Researcher: The target is a type II toxin-antitoxin system RelE/ParE family toxin from Actinomycetota.

Target sequence: MTADEPYQIVVARSAARAIAEELPEFVATAVVETITGPLLSDPRRLGAALRNELEGLWSLRRDAYRVVYRIDDARREVVVLRVGHRREVYRPA

Starting nanobody, numbered sequentially along its chain: QVQLVESGGGLVQAGGSLRLSCAASESILNFQAIGWFRQAPGPEREFVATILIQVDIPYYRNSVKGRFTISRDNAKNTVYLQMNNMKPEDTAVYYCAAAIRVDIKEPEKFDYWGQGTQVTVSS

Structure prediction before any mutation:
């Protein structure tokens, strides 16, 4: 029933700062295109579920960078929590 | 037909502030990006600031970071550029532009343009 209704995007402050200030521009553009388009159509297909202490979260790949997000079906939102280099994005804050 | 109308330009002394407004004839949520470009004497329009509408993420030319702030009011279909601590090199005609695809700073990628508003910073 919800397959035809797209999710809405929410970007946490730290993720927004990373996109604006920390990513190479071509990566930032690609990330924004992905999270405002294909990610919202099928967020479980586009990324992979994370495990262990990150269980309940999801990750998608863009070059050496990763987008970590949560899917909130009740609110129909995809919440982007972190964006960063694969070596750092999964570390505890 | 999409129209963008700039206002708020004028003369200001160095160190002063101005706020530019860009009123769109339709919802700004219809665009992926709205930004400000400026043209001083010379052929090129220079990127100043852009906001990515769907994610509310701003980008700035390095020389204006910390001095300029881009913001928006969805209810008024308006994007603003707050320009503080202005310098003579900020003197230019400022243009508002909107894009239907995600883009940040390439003028040729922006689909709709205003007619421009003059900003003059005296020393």
């Amino acid at each position: 029933m919800t397959a035809d209704e797209p999710y809405q995007i929410v970007v946490a402050r730290s993720a927004a700062r990373a996109i604006a200030e920390e990513l190479p521009e071509f990566v930032a553009t690609a990330v924004v295109e992905t999270i405002t388009g294909p990610l919202l159509s099928d967020p479980r297909r586009l990324g992979a579920a994370l495990r262990n202490e990150l269980e309940g979260l999801w990750s998608l790949r863009r070059d050496a960078y990763r987008v970590v997000y949560r899917i909130d079906d009740a609110r129909r939102e995809v919440v982007v929590l972190r964006v960063g280099h694969r070596r750092e994005v999964y570390r505890p804050a | 037909q999409v129209q963008l109308v700039e206002s708020g330009g004028g003369l200001v002394q160095a160190g002063g502030s101005l706020r530019l407004s860009c009123a769109a004839s339709e919802s700004i949520l219809n665009f992926q990006a709205i930004g400000w470009f400026r043209q001083a004497p010379g052929p090129e329009r220079e990127f100043v600031a852009t906001i990515l509408i769907q994610v509310d993420i701003p980008y700035y030319r390095n020389s204006v970071k910390g001095r300029f702030t881009i913001s928006r009011d969805n209810a008024k279909n308006t994007v603003y550029l707050q320009m503080n601590n202005m310098k003579p090199e900020d003197t230019a005609v400022y243009y508002c532009a909107a894009a239907i695809r995600v883009d940040i700073k390439e003028p040729e990628k922006f689909d709709y343009w205003g007619q421009g508003t003059q900003v003059t910073v005296s020393s």

Modeller: All structures and binding effects here are computed and would need experiments to confirm them.

Researcher: The first trial is P58T, in the nanobody's CDR2. How does it fare?

Modeller: It ranks better and becomes the baseline. Proline and threonine both only graze the target's A20, so contacts don't explain the gain. Removing proline's ring may relax the backbone.

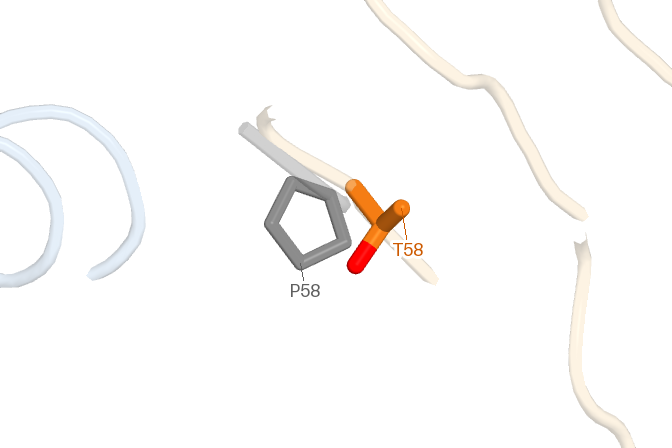
P58T, with no target residue near enough to draw; close-ups show old side chains in gray, new ones in orange and target residues in blue. In every panel, a dashed line is a polar contact in that particular model; only those that persist from model to model count as bonds in the text.

Researcher: What about I57L, next door?

Modeller: That ranks far worse. I57 rests against A16, I19 and A20 on a target helix, while the leucine variant has no reliable pose. Leucine is equally large but branches farther from the backbone, so shape probably matters here.

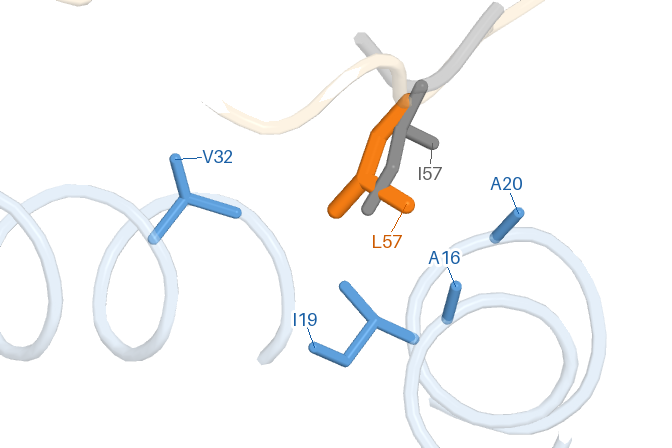
I57L beside the target's A16, I19, A20 and V32.

Researcher: And I57F together with V102F, in CDR3?

Modeller: Far worse, so both are dropped. V102 lies against the target's helical T29, V32 and E33, with a backbone hydrogen bond to E33. With the phenylalanines, no convincing complex emerges. Either ring might crowd its site.

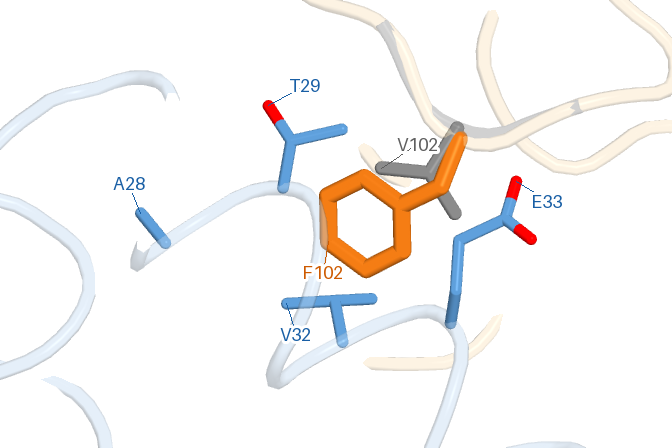
V102F, overlaid on the earlier pose, with target A28, T29, V32 and E33.

Researcher: How do I104L and K105W do, farther along CDR3?

Modeller: The pair ranks far worse. Both original residues touch the target's E25, and K105 forms a salt bridge with it. The variant cannot be placed confidently. Tryptophan cannot supply that positive charge, but leucine may share the blame.

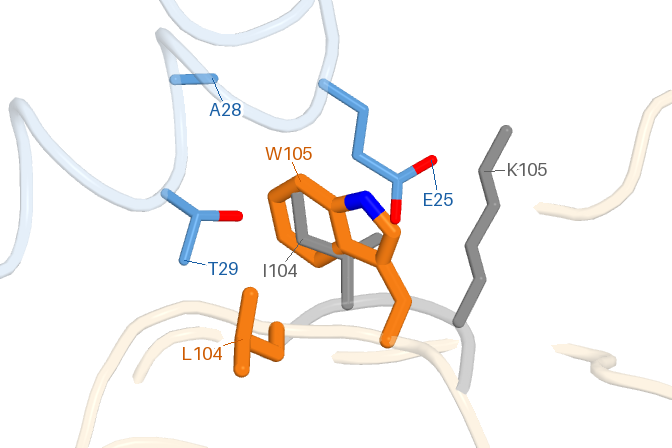
I104L and K105W, overlaid on the earlier pose, with target E25, A28 and T29.

Researcher: What does V102L do on its own?

Modeller: It ranks worse. Leucine still meets the target's T29, V32 and E33, but the backbone hydrogen bond to E33 disappears. The longer side chain may hold the loop away from the helix.

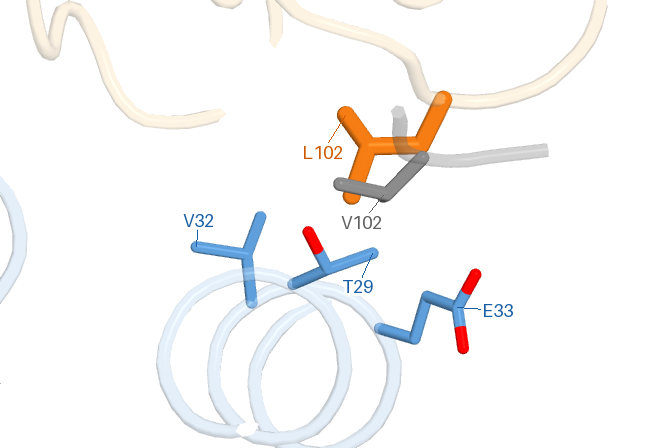
V102L with target T29, V32 and E33.

Researcher: And its neighbour, R101L?

Modeller: This ranks far worse. R101 only brushes the target's E33, yet with leucine the pose becomes uncertain. So light a contact hardly explains that, though arginine might attract the acidic surface or support the loop.

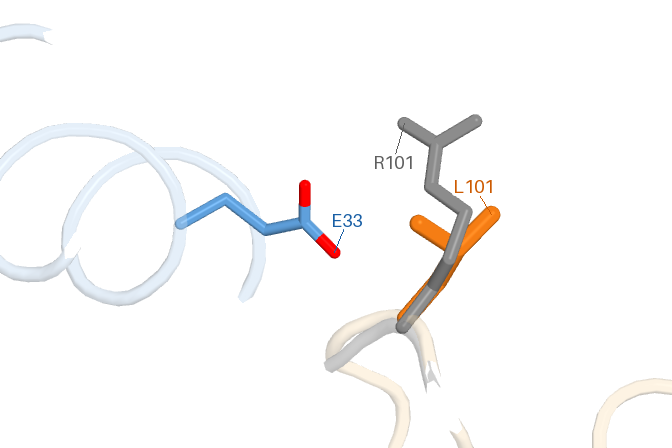
R101L, overlaid on the earlier pose, with target E33.

Researcher: What happens with D103H and K105R, both in CDR3?

Modeller: Together they rank better, and both join the baseline. D103 puts a negative charge near the target's E25, whereas histidine makes no lasting contact. Arginine keeps lysine's salt bridge to E25, though not its packing. Relief of repulsion is plausible, but neither substitution can be credited alone.

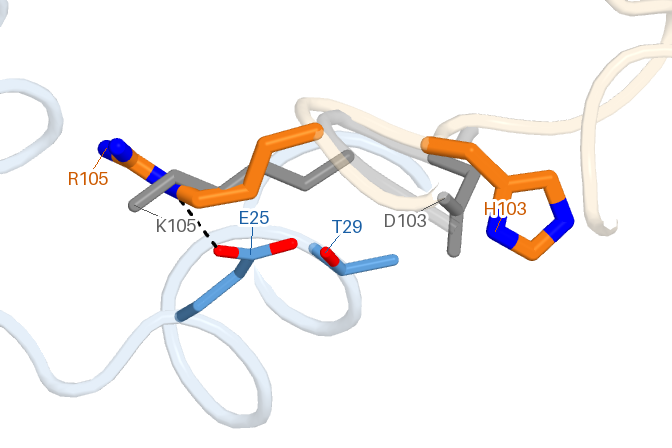
D103H and K105R near target E25 and T29.

Researcher: How about I104H, between those two?

Modeller: It ranks far worse. Histidine still leans on the target's E25, but other contacts go: the binder's V55 leaves target V32, and hydrogen bonds vanish from Y59 to target I19 and from V102 to target E33. The polar ring seems to unsettle both loops.

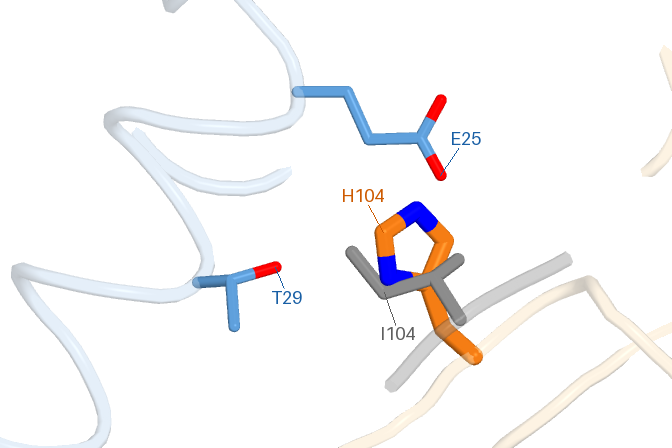
I104H with target E25 and T29.

Researcher: What about V55L in CDR2, combined with R105T?

Modeller: They rank about the same, so the baseline stays. V55 nestles among the target's V11, on a strand, and helical V32 and I35. Leucine also reaches I9 and T36. Threonine replaces the salt bridge to target E25 with hydrogen bonds and packing. The effects could be small or could cancel.

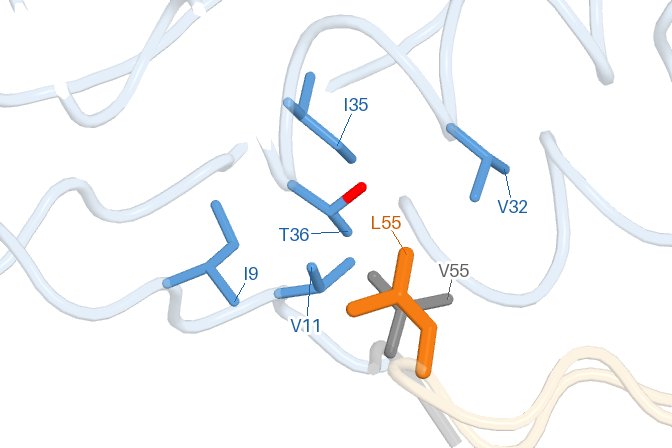
V55L among target I9, V11, V32, I35 and T36.

Researcher: And V55L with Q32H, in the binder's CDR1?

Modeller: That combination ranks far worse. Leucine makes the same wider contacts, histidine skims the target's T36 as glutamine does, and the binder's R105 even gains a backbone hydrogen bond to target E25. These contacts don't account for the drop, and neither substitution appears alone.

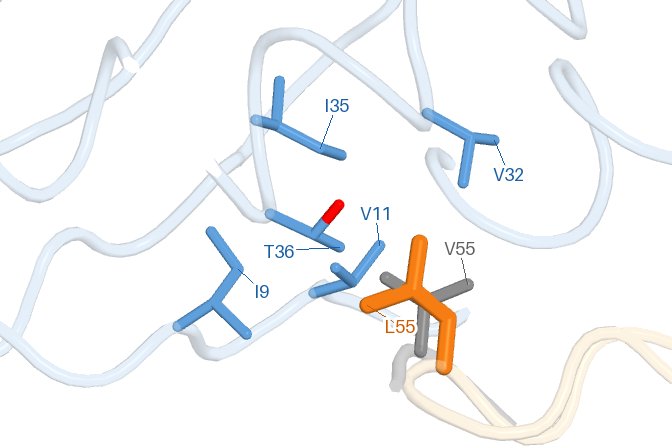
V55L, from the pairing with Q32H, among target I9, V11, V32, I35 and T36.

Researcher: Back in CDR3, how does V102I compare?

Modeller: Far worse than the baseline. Like leucine, isoleucine keeps contact with the target's T29, V32 and E33 but loses the backbone hydrogen bond. It preserves valine's branching near the backbone, so the likely problem is the extra carbon in a tight space.

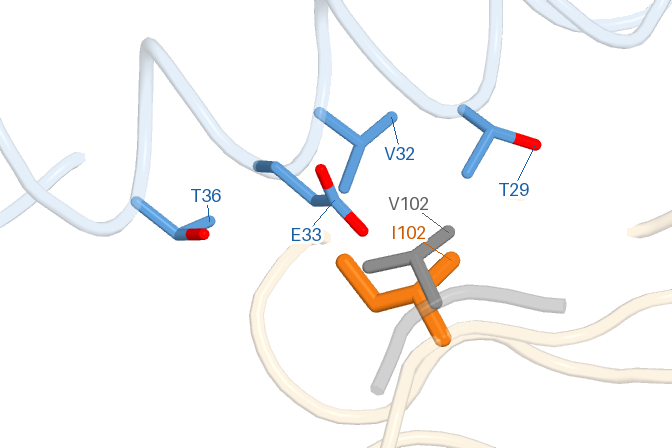
V102I with target T29, V32, E33 and T36.

Researcher: What does Y59V do in CDR2?

Modeller: It ranks better and is carried forward. Valine gives up tyrosine's hydrogen bond to the backbone of target I19 but still touches A20. The binder's I57 loses its packing against A20, and I104 trades packing on target E25 for a backbone hydrogen bond to it. Framework K65 gains a salt bridge to target E21, and R105 bonds to the backbone of A20. Removing the ring perhaps lets the nanobody settle into these polar contacts.

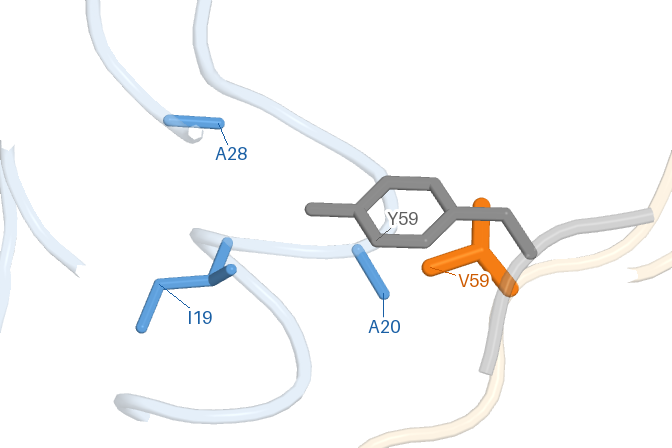
Y59V with target I19, A20 and A28.

Researcher: Suppose V59Y restores the tyrosine, alongside E106R in CDR3?

Modeller: The result ranks worse. The bond to target I19 returns, as does the earlier packing, and the binder's Q32 bonds to target T36. However, the new polar contacts of K65, I104 and R105 go. E106 sits near the like-charged target E25, while arginine finds no stable partner. This resembles the previous trial in reverse, leaving the effect of E106R unclear.

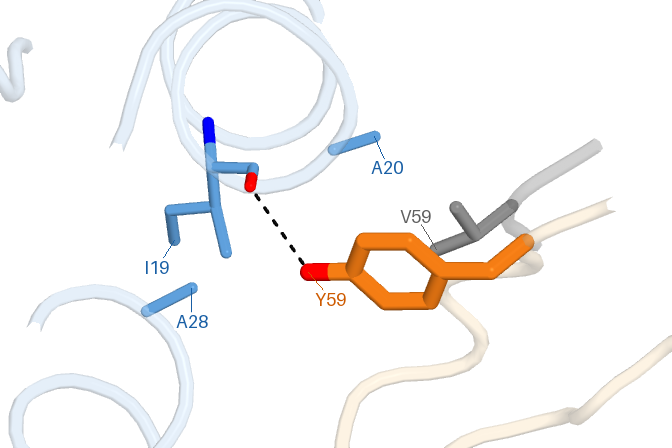
V59Y with target I19, A20 and A28.

Researcher: And T58P, putting the proline back?

Modeller: The ranking is essentially unchanged, and threonine stays. Either residue makes only glancing contact with the target's A20. Threonine's earlier advantage apparently depends on the surrounding sequence.

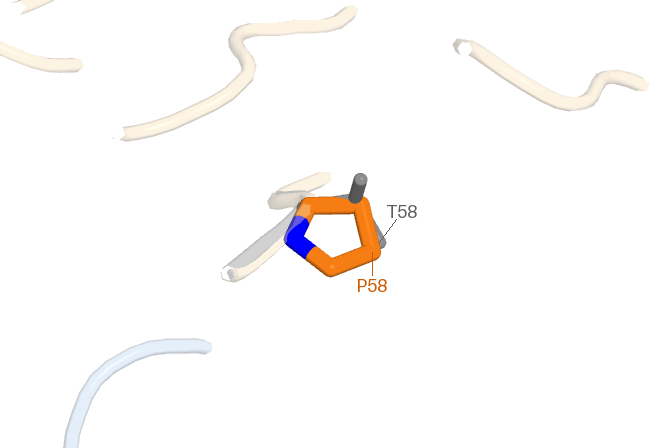
T58P, with no target residue close enough to show.

Researcher: How does V55Q fare?

Modeller: It ranks level with the baseline, which stands. Valine now sits against the target's V11 and I35, whereas glutamine touches T36 in a different pose. The tie therefore doesn't show that this hydrophobic patch welcomes a polar side chain.

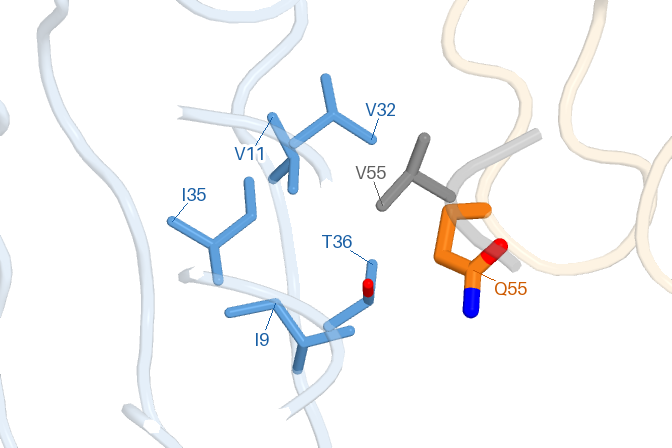
V55Q with target I9, V11, V32, I35 and T36.

Researcher: What about I57Y?

Modeller: It ranks worse. Isoleucine touches the target's A16 and I19. Tyrosine leaves I19, spreads over R13, A16, R17 and A20, and hydrogen bonds to E21. The pose shifts: the binder's Q32, L52 and Q54 find new packing, but Q54 leaves target T36, V59 leaves A20, and K65 loses its salt bridge. As with leucine, departing from isoleucine's shape seems to disturb the fit.

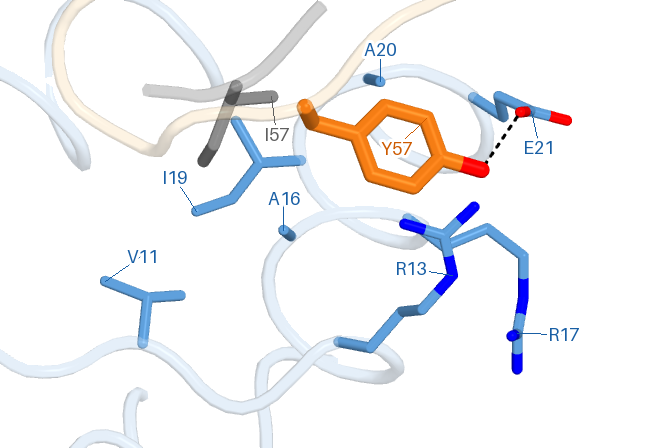
I57Y with target V11, R13, A16, R17, I19, A20 and E21.

Researcher: And L52Y with V55T, both in CDR2?

Modeller: They rank far worse. L52 covers the target's V32, and V55 covers V11 and I35, but the variant yields no trustworthy pose. Added bulk at 52 or a hydroxyl at 55 could each spoil this nonpolar packing.

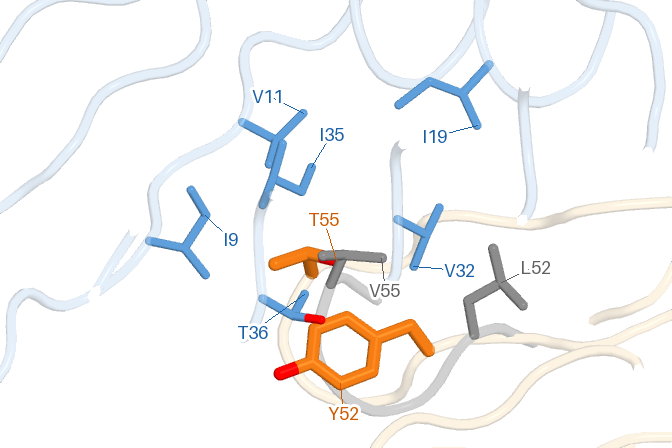
L52Y and V55T with target I9, V11, I19, V32, I35 and T36.

Researcher: What comes of I104T?

Modeller: It ranks far worse. Threonine keeps the backbone hydrogen bond to the target's E25 and adds another through its side chain. But isoleucine's packing against target T29 is gone, as is R105's salt bridge to E25. Taken with histidine, this suggests that a hydrophobic residue here helps position the loop.

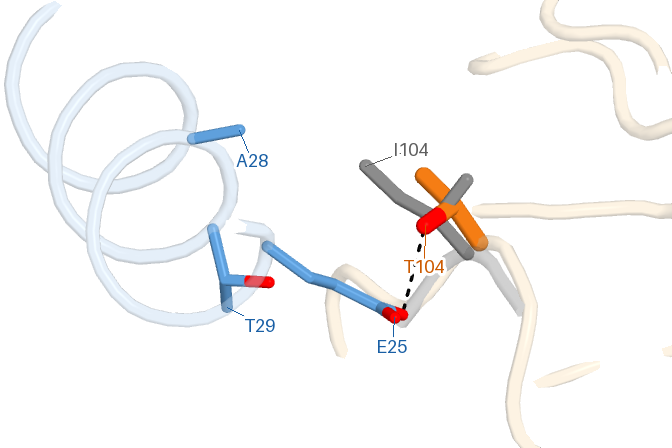
I104T with target E25, A28 and T29.

Researcher: How does Q54A do in CDR2?

Modeller: It ranks much the same, so glutamine remains. Alanine still touches the target's T36, which suggests that the amide adds little.

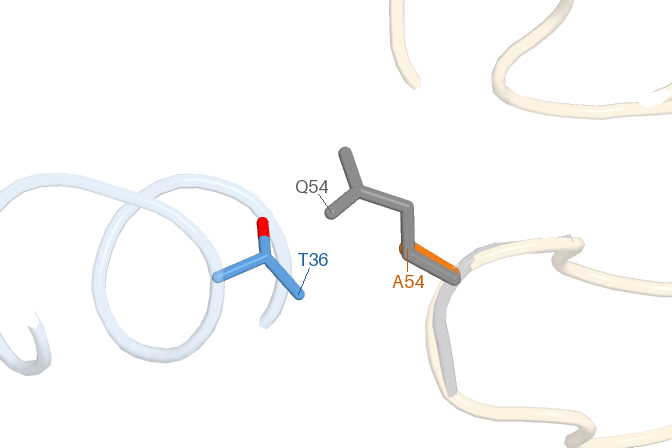
Q54A with target T36.

Researcher: Which design is best overall?

Modeller: The one carrying P58T, Y59V, D103H and K105R. It ranks far better than the start, with a confidently predicted interface.

Final sequence: QVQLVESGGGLVQAGGSLRLSCAASESILNFQAIGWFRQAPGPEREFVATILIQVDITVYRNSVKGRFTISRDNAKNTVYLQMNNMKPEDTAVYYCAAAIRVHIREPEKFDYWGQGTQVTVSS

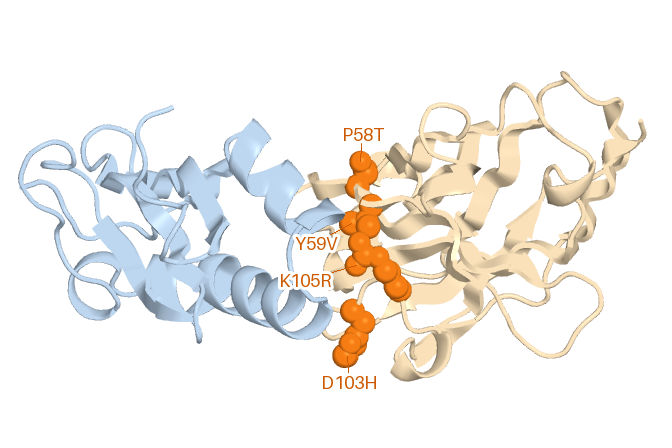
The final complex, with the target in pale blue, the binder in pale orange and the side chains that differ from the start as orange spheres.

Researcher: What does this target want from a binder?

Modeller: The predictions favor closely fitting aliphatic side chains flanked by positive charges. In CDR2, L52 and V55 cover the target's V32, V11 and I35, isoleucine at 57 fits against A16 and I19, and a compact valine at 59 meets A20. In CDR3, valine at 102 suits T29, V32 and E33, with isoleucine at 104 against T29. Around these, the binder's K65, R101 and R105 form salt bridges with the target's E21, E33 and E25, respectively. Positions 54 and 58 look more forgiving.

The predictions argue against enlarging 102, reshaping 57, making 104 polar or replacing R101 with leucine. Avoiding an acid at 103 may also help, although that evidence comes from a paired substitution. Extra contacts alone don't improve the ranking, and they can come at the cost of the surrounding salt bridges.